Interviewer: The target is an HTH hxlR-type domain-containing protein from Bordetella genomosp. 10.

Target sequence: MRKIQQNVSREPVALLCDSEEAKVVREFMAKVGDKWTIMVVVLLGRRPTHRARFSELQKLVTGISQRMLSTTLRALERDGFVLREVFPEVPPRVEYELTARGLSLLEPLHNLVAWIGDNWESIKKSRELFDQRPRGVGSDR

Starting nanobody, numbered sequentially along the chain: QVQLVESGGGLVQPGRSLRLSCAASGYTIIFLDMAWYRQAPGKQRELVASITWNGKTNYADSVKGRFTISRDNGKNTVYLQMNSLKPEDTAVYYCNVQDDDYWGQGTQVTVSS

In silico complex, binder last:
């Protein structure tokens, strides 16, 4: 009996796309694929206490609207990645902190972000070379 | 509660080596920039070495080539390998999260014959 037969359960990607596990992966990947979600989690991870005020996050995420940041933080809270705390000041102070689940996400995100940093110049070079290629007029070829 | 605990200091002869450790608890260092500082008696605290979250290092000129900072994110720990120690390296050594004010008690390094 060969060990390769035990790996037949690793059928092509199409099987992963149709399983219940694949549906969960696709849903989560759509959430993480939102650039605001990754940036907020990473920025909280760069805080020594993994905690920040709403206003601090808005300043750090250039170009995010208050509505989009609120939507992103609400989704993170709903999925258990952050805790929201309201302090009764005037005006009220709202802070967000990574939960244990949110902290566990930092390692896979670190690996992704580090990979992007290591490869970005090479990717830019590939884009430049591609963009310099001649384009055929009429595109019969 | 967040804490940084330095260890590994001691009394050594010139030319010898020590390895300092800084263990973090209550938070994770994986996205944090970390540093070692030192303070000799009667002097201001000075940066010795730093390491960014993605591993870029920087060293004070006085220790370059002799000291190596490193990190092990799985152990939530930062290290300072100190080789070819000189009496001028005598100080209390502190680990710190850069851009923050968390300091521990430090660990004493004494280089003397």
């Amino acid at each position: 009996m060969r060990k390769i037969q035990q790996n037949v359960s690793r059928e092509p990607v199409a099987l992963l796309c149709d399983s219940e596990e694949a549906k969960v992966v696709r849903e989560f990947m759509a959430k993480v694929g939102d650039k605001w979600t990754i940036m907020v989690v990473v920025l909280l991870g760069r805080r020594p206490t993994h905690r920040a005020r709403f206003s601090e996050l808005q300043k750090l995420v250039t170009g995010i609207s208050q509505r989009m940041l609120s939507t992103t933080l609400r989704a993170l809270e709903r999925d258990g990645f952050v805790l929201r705390e309201v302090f009764p000041e005037v005006p009220p102070r709202v802070e967000y902190e990574l939960t244990a689940r949110g902290l566990s996400l930092l390692e896979p995100l670190h690996n992704l972000v580090a990979w992007i940093g290591d490869n970005w110049e090479s990717i830019k070079k590939s884009r430049e070379l591609f963009d310099q290629r001649p384009r055929g007029v009429g595109s019969d070829r | 509660q967040v804490q940084l605990v330095e260890s590994g200091g001691g009394l050594v002869q010139p030319g010898r080596s020590l390895r300092l450790s800084c263990a973090a608890s209550g938070y994770t260092i994986i996205f944090l920039d970390m540093a070692w500082y030192r303070q000799a008696p009667g002097k201001q605290r000075e940066l010795v070495a730093s390491i960014t979250w993605n591993g870029k290092t920087n060293y004070a000129d006085s220790v370059k080539g002799r000291f190596t900072i490193s990190r092990d994110n799985g152990k939530n720990t930062v290290y300072l390998q100190m080789n070819s120690l000189k009496p001028e390296d005598t100080a209390v050594y502190y680990c710190n999260v850069q851009d923050d004010d968390y300091w521990g008690q430090g660990t004493q390094v004494t280089v003397s014959s």

Designer: Every structure and binding outcome here is a computed prediction, not a measurement.

Interviewer: Would you expect F31Q+D100Y to bind less well than the starting design?

Designer: Yes, weaker binding is predicted. The binder's Phe31, in CDR1, lies against the target's Val42, Arg46, Leu106, Leu109 and His110, while Asp100, in CDR3, touches the target's Pro48. The variant has no reliable pose. Polar glutamine may suit Phe31's largely greasy pocket poorly, but either swap could be responsible.

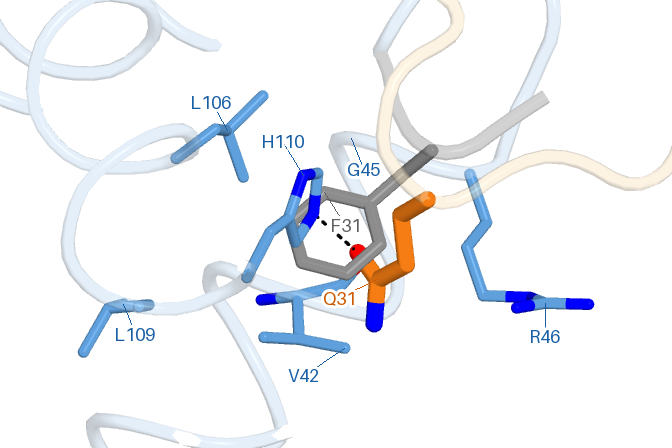
F31Q near the target's Val42, Arg46 and Leu109, with the old side chain gray, the new one orange and target residues blue. Each close-up shows one of several predicted models, with close polar atoms joined by dashes; the text follows the consensus of the predictions, so the two can differ.

Interviewer: Does Y102H give the target a stronger partner?

Designer: No, an equivalent one is predicted. Tyr102 in CDR3 rests on the target's Pro48 and Thr49, whereas histidine makes no lasting contact, so that packing seems to matter little. The starting sequence remains the working design.

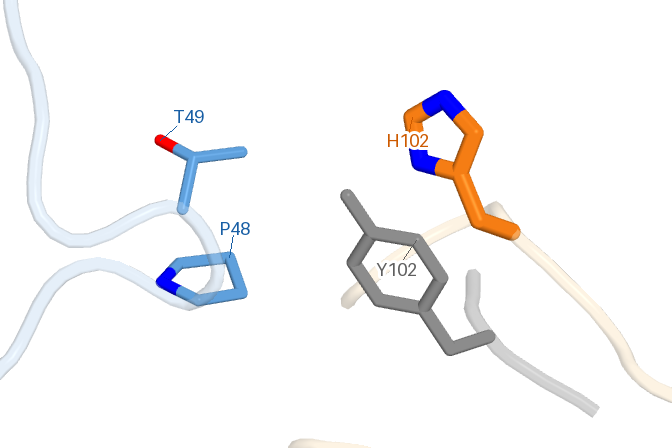
Y102H with the target's Pro48 and Thr49.

Interviewer: Would you keep T28S+Y102R or drop it?

Designer: Keep it; predicted binding improves. In CDR1, Ser28 retains threonine's backbone hydrogen bond to the target's His50 but not its packing. Arg102 only grazes the target's Thr49, and the binder's Tyr27 and Leu32 leave Pro48. These losses don't explain the gain, and neither swap can be credited alone.

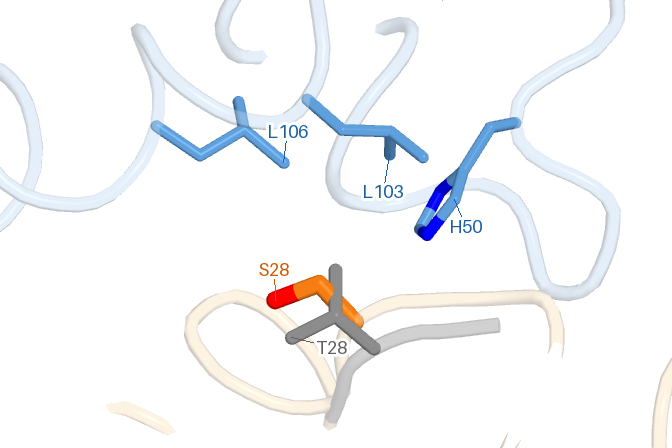
T28S with the target's His50, Leu103 and Leu106.

Interviewer: If I30W were built, would it beat the working design?

Designer: Most likely, going by the prediction, so it stays. Trp30 in CDR1 meets the same target helix residues as isoleucine: Leu106, Glu107 and His110. Its broad ring probably covers them more fully. The binder's Leu32 also gains contact with the target's His50.

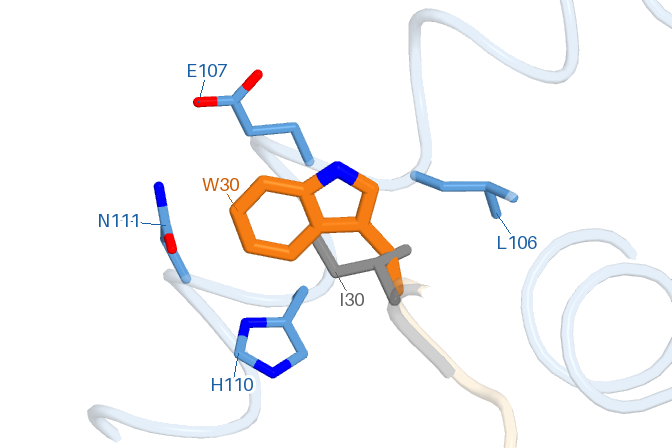
I30W with the target's Leu106, Glu107 and His110.

Interviewer: Is L32Y an upgrade?

Designer: No, it's a large predicted downgrade. Leu32 in CDR1 nestles against the target's Arg46 and His50, and with tyrosine no dependable pose emerges. Its ring and hydroxyl may fit this spot badly, though no contacts confirm that.

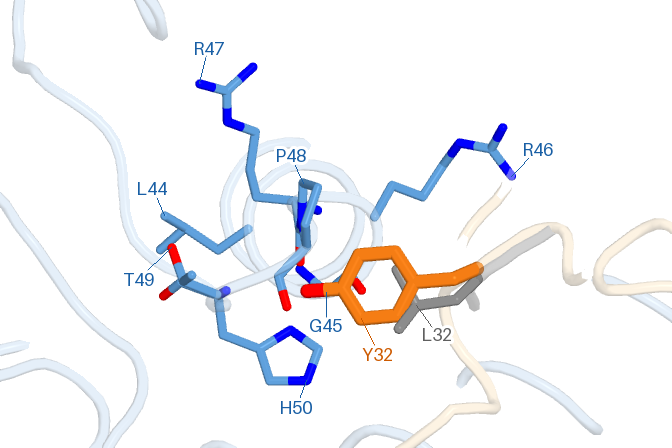
L32Y overlaid on the earlier pose, with the target's Arg46, Pro48 and His50.

Interviewer: With F31Y, does the binder become less sticky?

Designer: Yes, much less sticky in the model, and its placement becomes uncertain. Phe31 sits among the target's Val42, Gly45, Arg46, Leu106, Leu109 and His110. Tyrosine adds only a hydroxyl, but burying a polar group in such a pocket is plausibly costly.

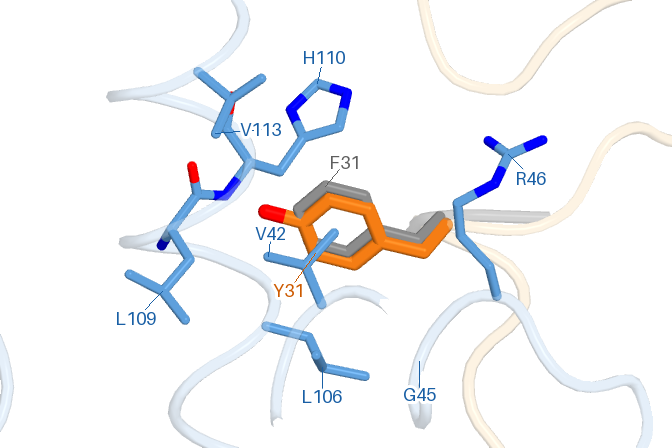
F31Y overlaid on the earlier pose, with the target's Val42, Leu109 and His110.

Interviewer: Is S28D+R102K predicted to bind less well than the working design?

Designer: Yes, far weaker binding is predicted, with no trustworthy pose. Ser28 bonds through its backbone to the target's His50, and Arg102 merely brushes Pro48 and Thr49. Aspartate's charge may be unwelcome near the target's Leu103 and Leu106, but the swaps can't be separated.

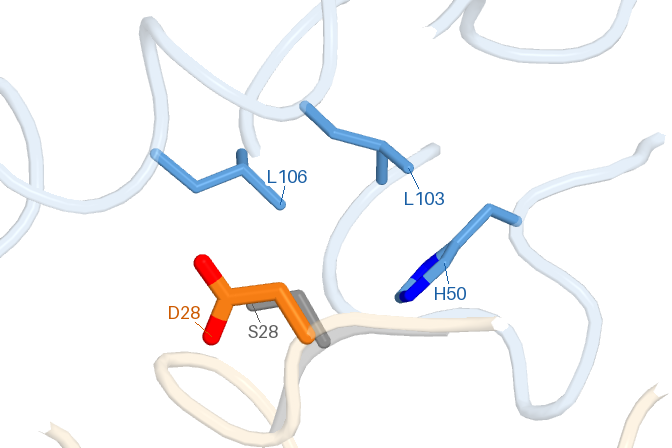
S28D overlaid on the earlier pose, with the target's His50, Leu103 and Leu106.

Interviewer: Does Y27G make a stronger partner than the working design?

Designer: Yes, a stronger one is predicted, and it carries forward. Tyr27 in CDR1 leans on the target's His50, while glycine hardly touches His50 or Leu103. However, the binder's framework Val2 now packs against His50 and forms a backbone-to-backbone hydrogen bond with the target's Pro48, and Leu32 trades His50 for Arg47. Removing the ring may let the binder settle closer to this target loop.

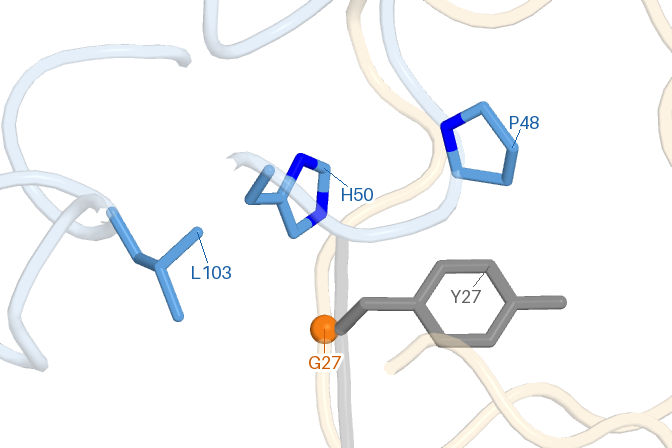
Y27G with the target's Pro48, His50 and Leu103.

Interviewer: Keep or drop F31V?

Designer: Drop it; predicted binding suffers badly, and no convincing pose remains. Valine is hydrophobic but short and branched, so it probably can't span the pocket between the target's Val42 and Leu109 as phenylalanine does.

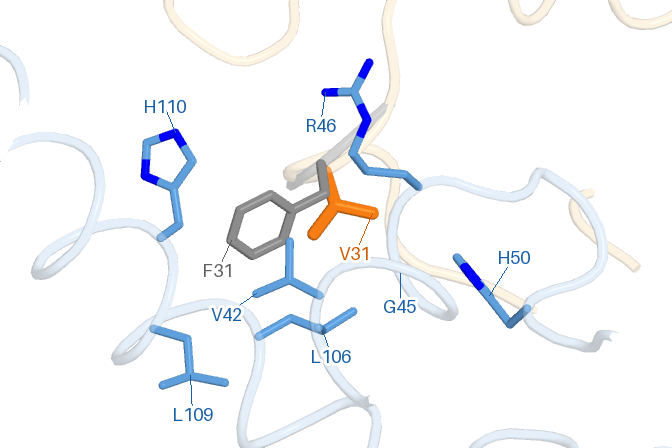
F31V overlaid on the earlier pose, with the target's Val42, Leu106 and Leu109.

Interviewer: Would S28H, once built, outdo the working design?

Designer: Probably not; it is predicted to fall short. His28 preserves serine's backbone bond to the target's His50, packs against Leu103 and hydrogen-bonds to that leucine's backbone. The added contacts don't account for the decline; perhaps a bulky ring costs more here than they repay.

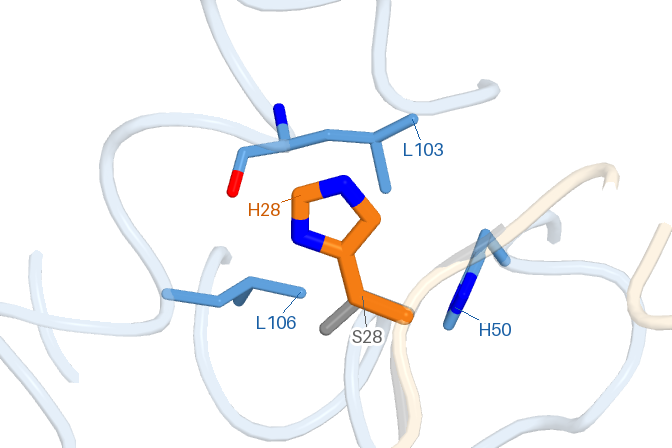
S28H with the target's His50, Leu103 and Leu106.

Interviewer: Is L32W+N54R an upgrade?

Designer: Yes, a predicted upgrade, and both swaps join the working design. Leu32 touches the target's Arg46, Arg47 and Pro48; Trp32 packs against Arg46, Pro48 and His50 and hydrogen-bonds to the backbone of Gly45 and Arg47. In CDR2, Asn54 has no stable contact, while Arg54 rests on the target's Gly117 and forms a salt bridge with Asp118. The binder's Val2 shifts from Pro48 and His50 to Thr49, and Phe31 loses Gly45. Either swap could drive the gain. Tryptophan's acceptance suggests that size alone isn't tyrosine's problem at 32, though the surrounding sequence differs.

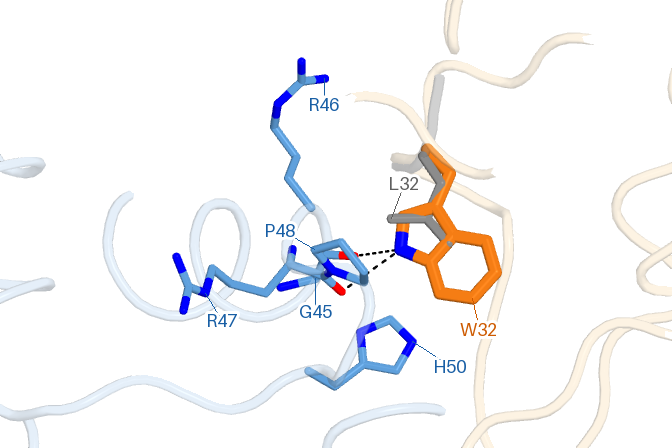
L32W with the target's Gly45, Arg46, Arg47, Pro48 and His50.

Interviewer: In this new background, does F31Y make the binder less sticky?

Designer: Yes, less sticky by prediction, though the drop is smaller than before. Tyr31 keeps most of phenylalanine's contacts and hydrogen-bonds to the backbone of the target's Leu109 and His110. But it stops packing against Leu109, and the binder's Arg54 comes off Gly117. The new bonds apparently don't pay for accommodating the hydroxyl.

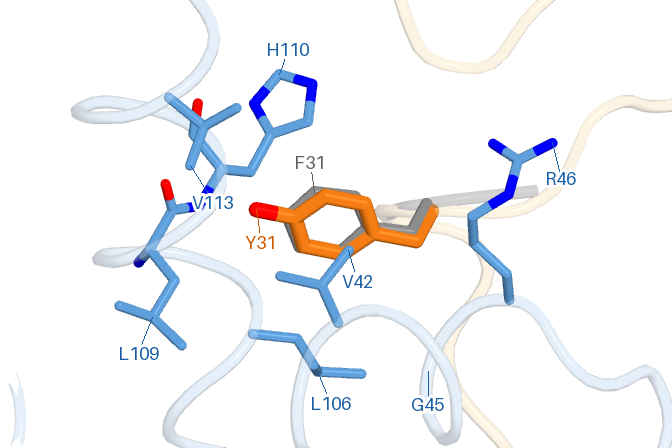
F31Y with the target's Val42, Arg46, Leu109 and His110.

Interviewer: Should we expect W53T to bind less well?

Designer: Yes, much weaker binding is predicted, and the model finds no secure pose. Trp53 in CDR2 covers the target's His110, Val113 and Ala114, with a backbone hydrogen bond to His110. Small, polar threonine would likely leave that helix surface bare.

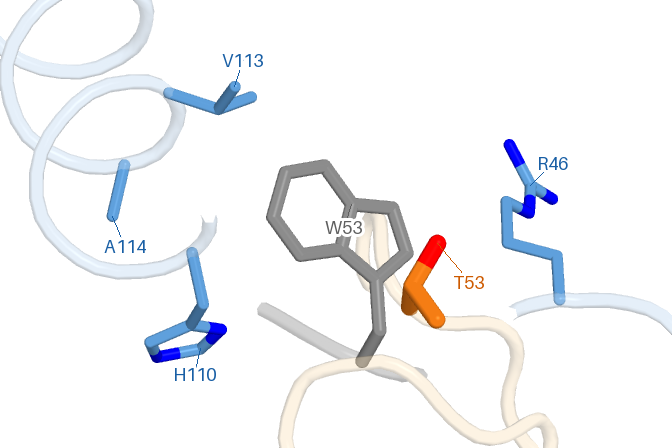
W53T with the target's His110, Val113 and Ala114.

Interviewer: Does F31K give the target a stronger partner?

Designer: No, a far weaker one is predicted, without a credible pose. Lysine would replace the flat ring with a positive charge among the target's Val42, Leu106 and Leu109, beside the already positive Arg46. That is probably a poor match.

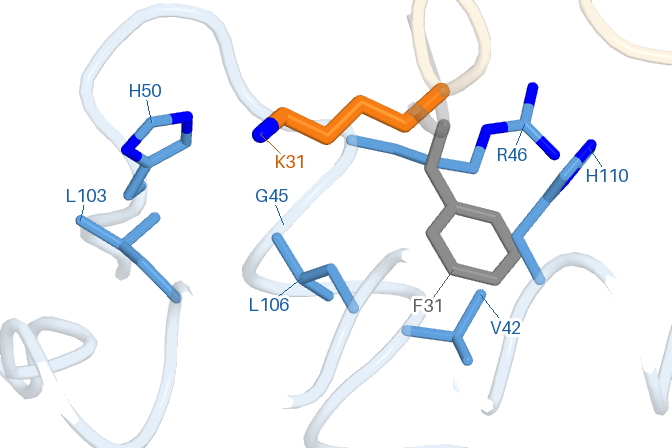
F31K with the target's Val42, Arg46, Leu106 and His110.

Interviewer: Would you keep G27Q or drop it?

Designer: Drop it; modelled binding suffers. Where glycine makes only glancing contact, Gln27 packs against the target's His50 and hydrogen-bonds to it, but the binder's Val2 loses Thr49. As with tyrosine, a side chain here may hinder Val2's approach.

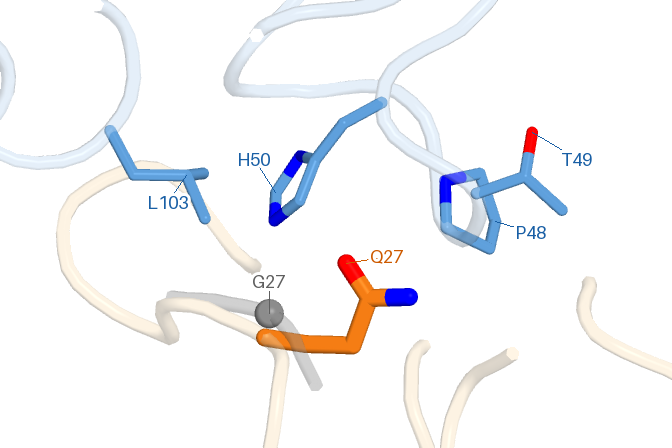
G27Q with the target's Pro48, Thr49 and His50.

Interviewer: Which design comes out best overall?

Designer: The one carrying Y27G+T28S+I30W+L32W+N54R+Y102R. It has a confidently modelled interface and is predicted to bind far better than the start.

Its sequence is: QVQLVESGGGLVQPGRSLRLSCAASGGSIWFWDMAWYRQAPGKQRELVASITWRGKTNYADSVKGRFTISRDNGKNTVYLQMNSLKPEDTAVYYCNVQDDDRWGQGTQVTVSS

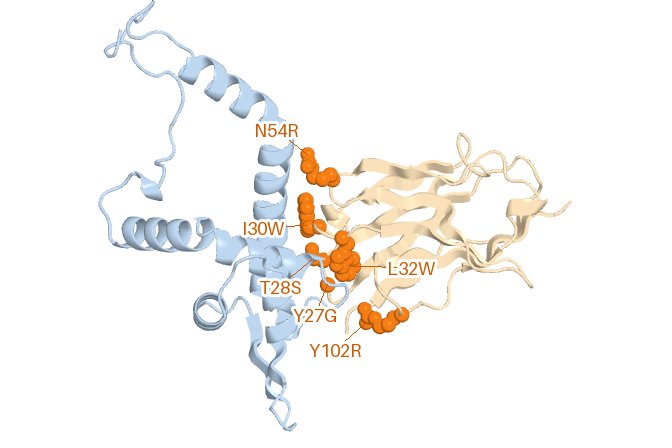
The final complex, with the target pale blue, the binder pale orange and the side chains that differ from the start as orange spheres.

Interviewer: What does this target want from a binder?

Designer: The predictions favor aromatic rings in CDR1 and CDR2: Phe31 in the target's Val42, Leu106 and Leu109 pocket, Trp30 over Leu106, Glu107 and His110, and Trp53 over His110, Val113 and Ala114. They also favor Trp32 against the target's Arg46–His50 loop together with Arg54 opposite Asp118. The binder's Asp33 forms a salt bridge with Arg46, though its contribution is untested. In CDR3, Val97 and Asp100 touch the target's Pro48, while packing from 102 appears dispensable.

Near the target's His50, the predictions favor small residues, Gly27 and Ser28, even when larger ones add contacts. They argue against tyrosine at 32, threonine at 53, and a shorter, polar or charged replacement for Phe31.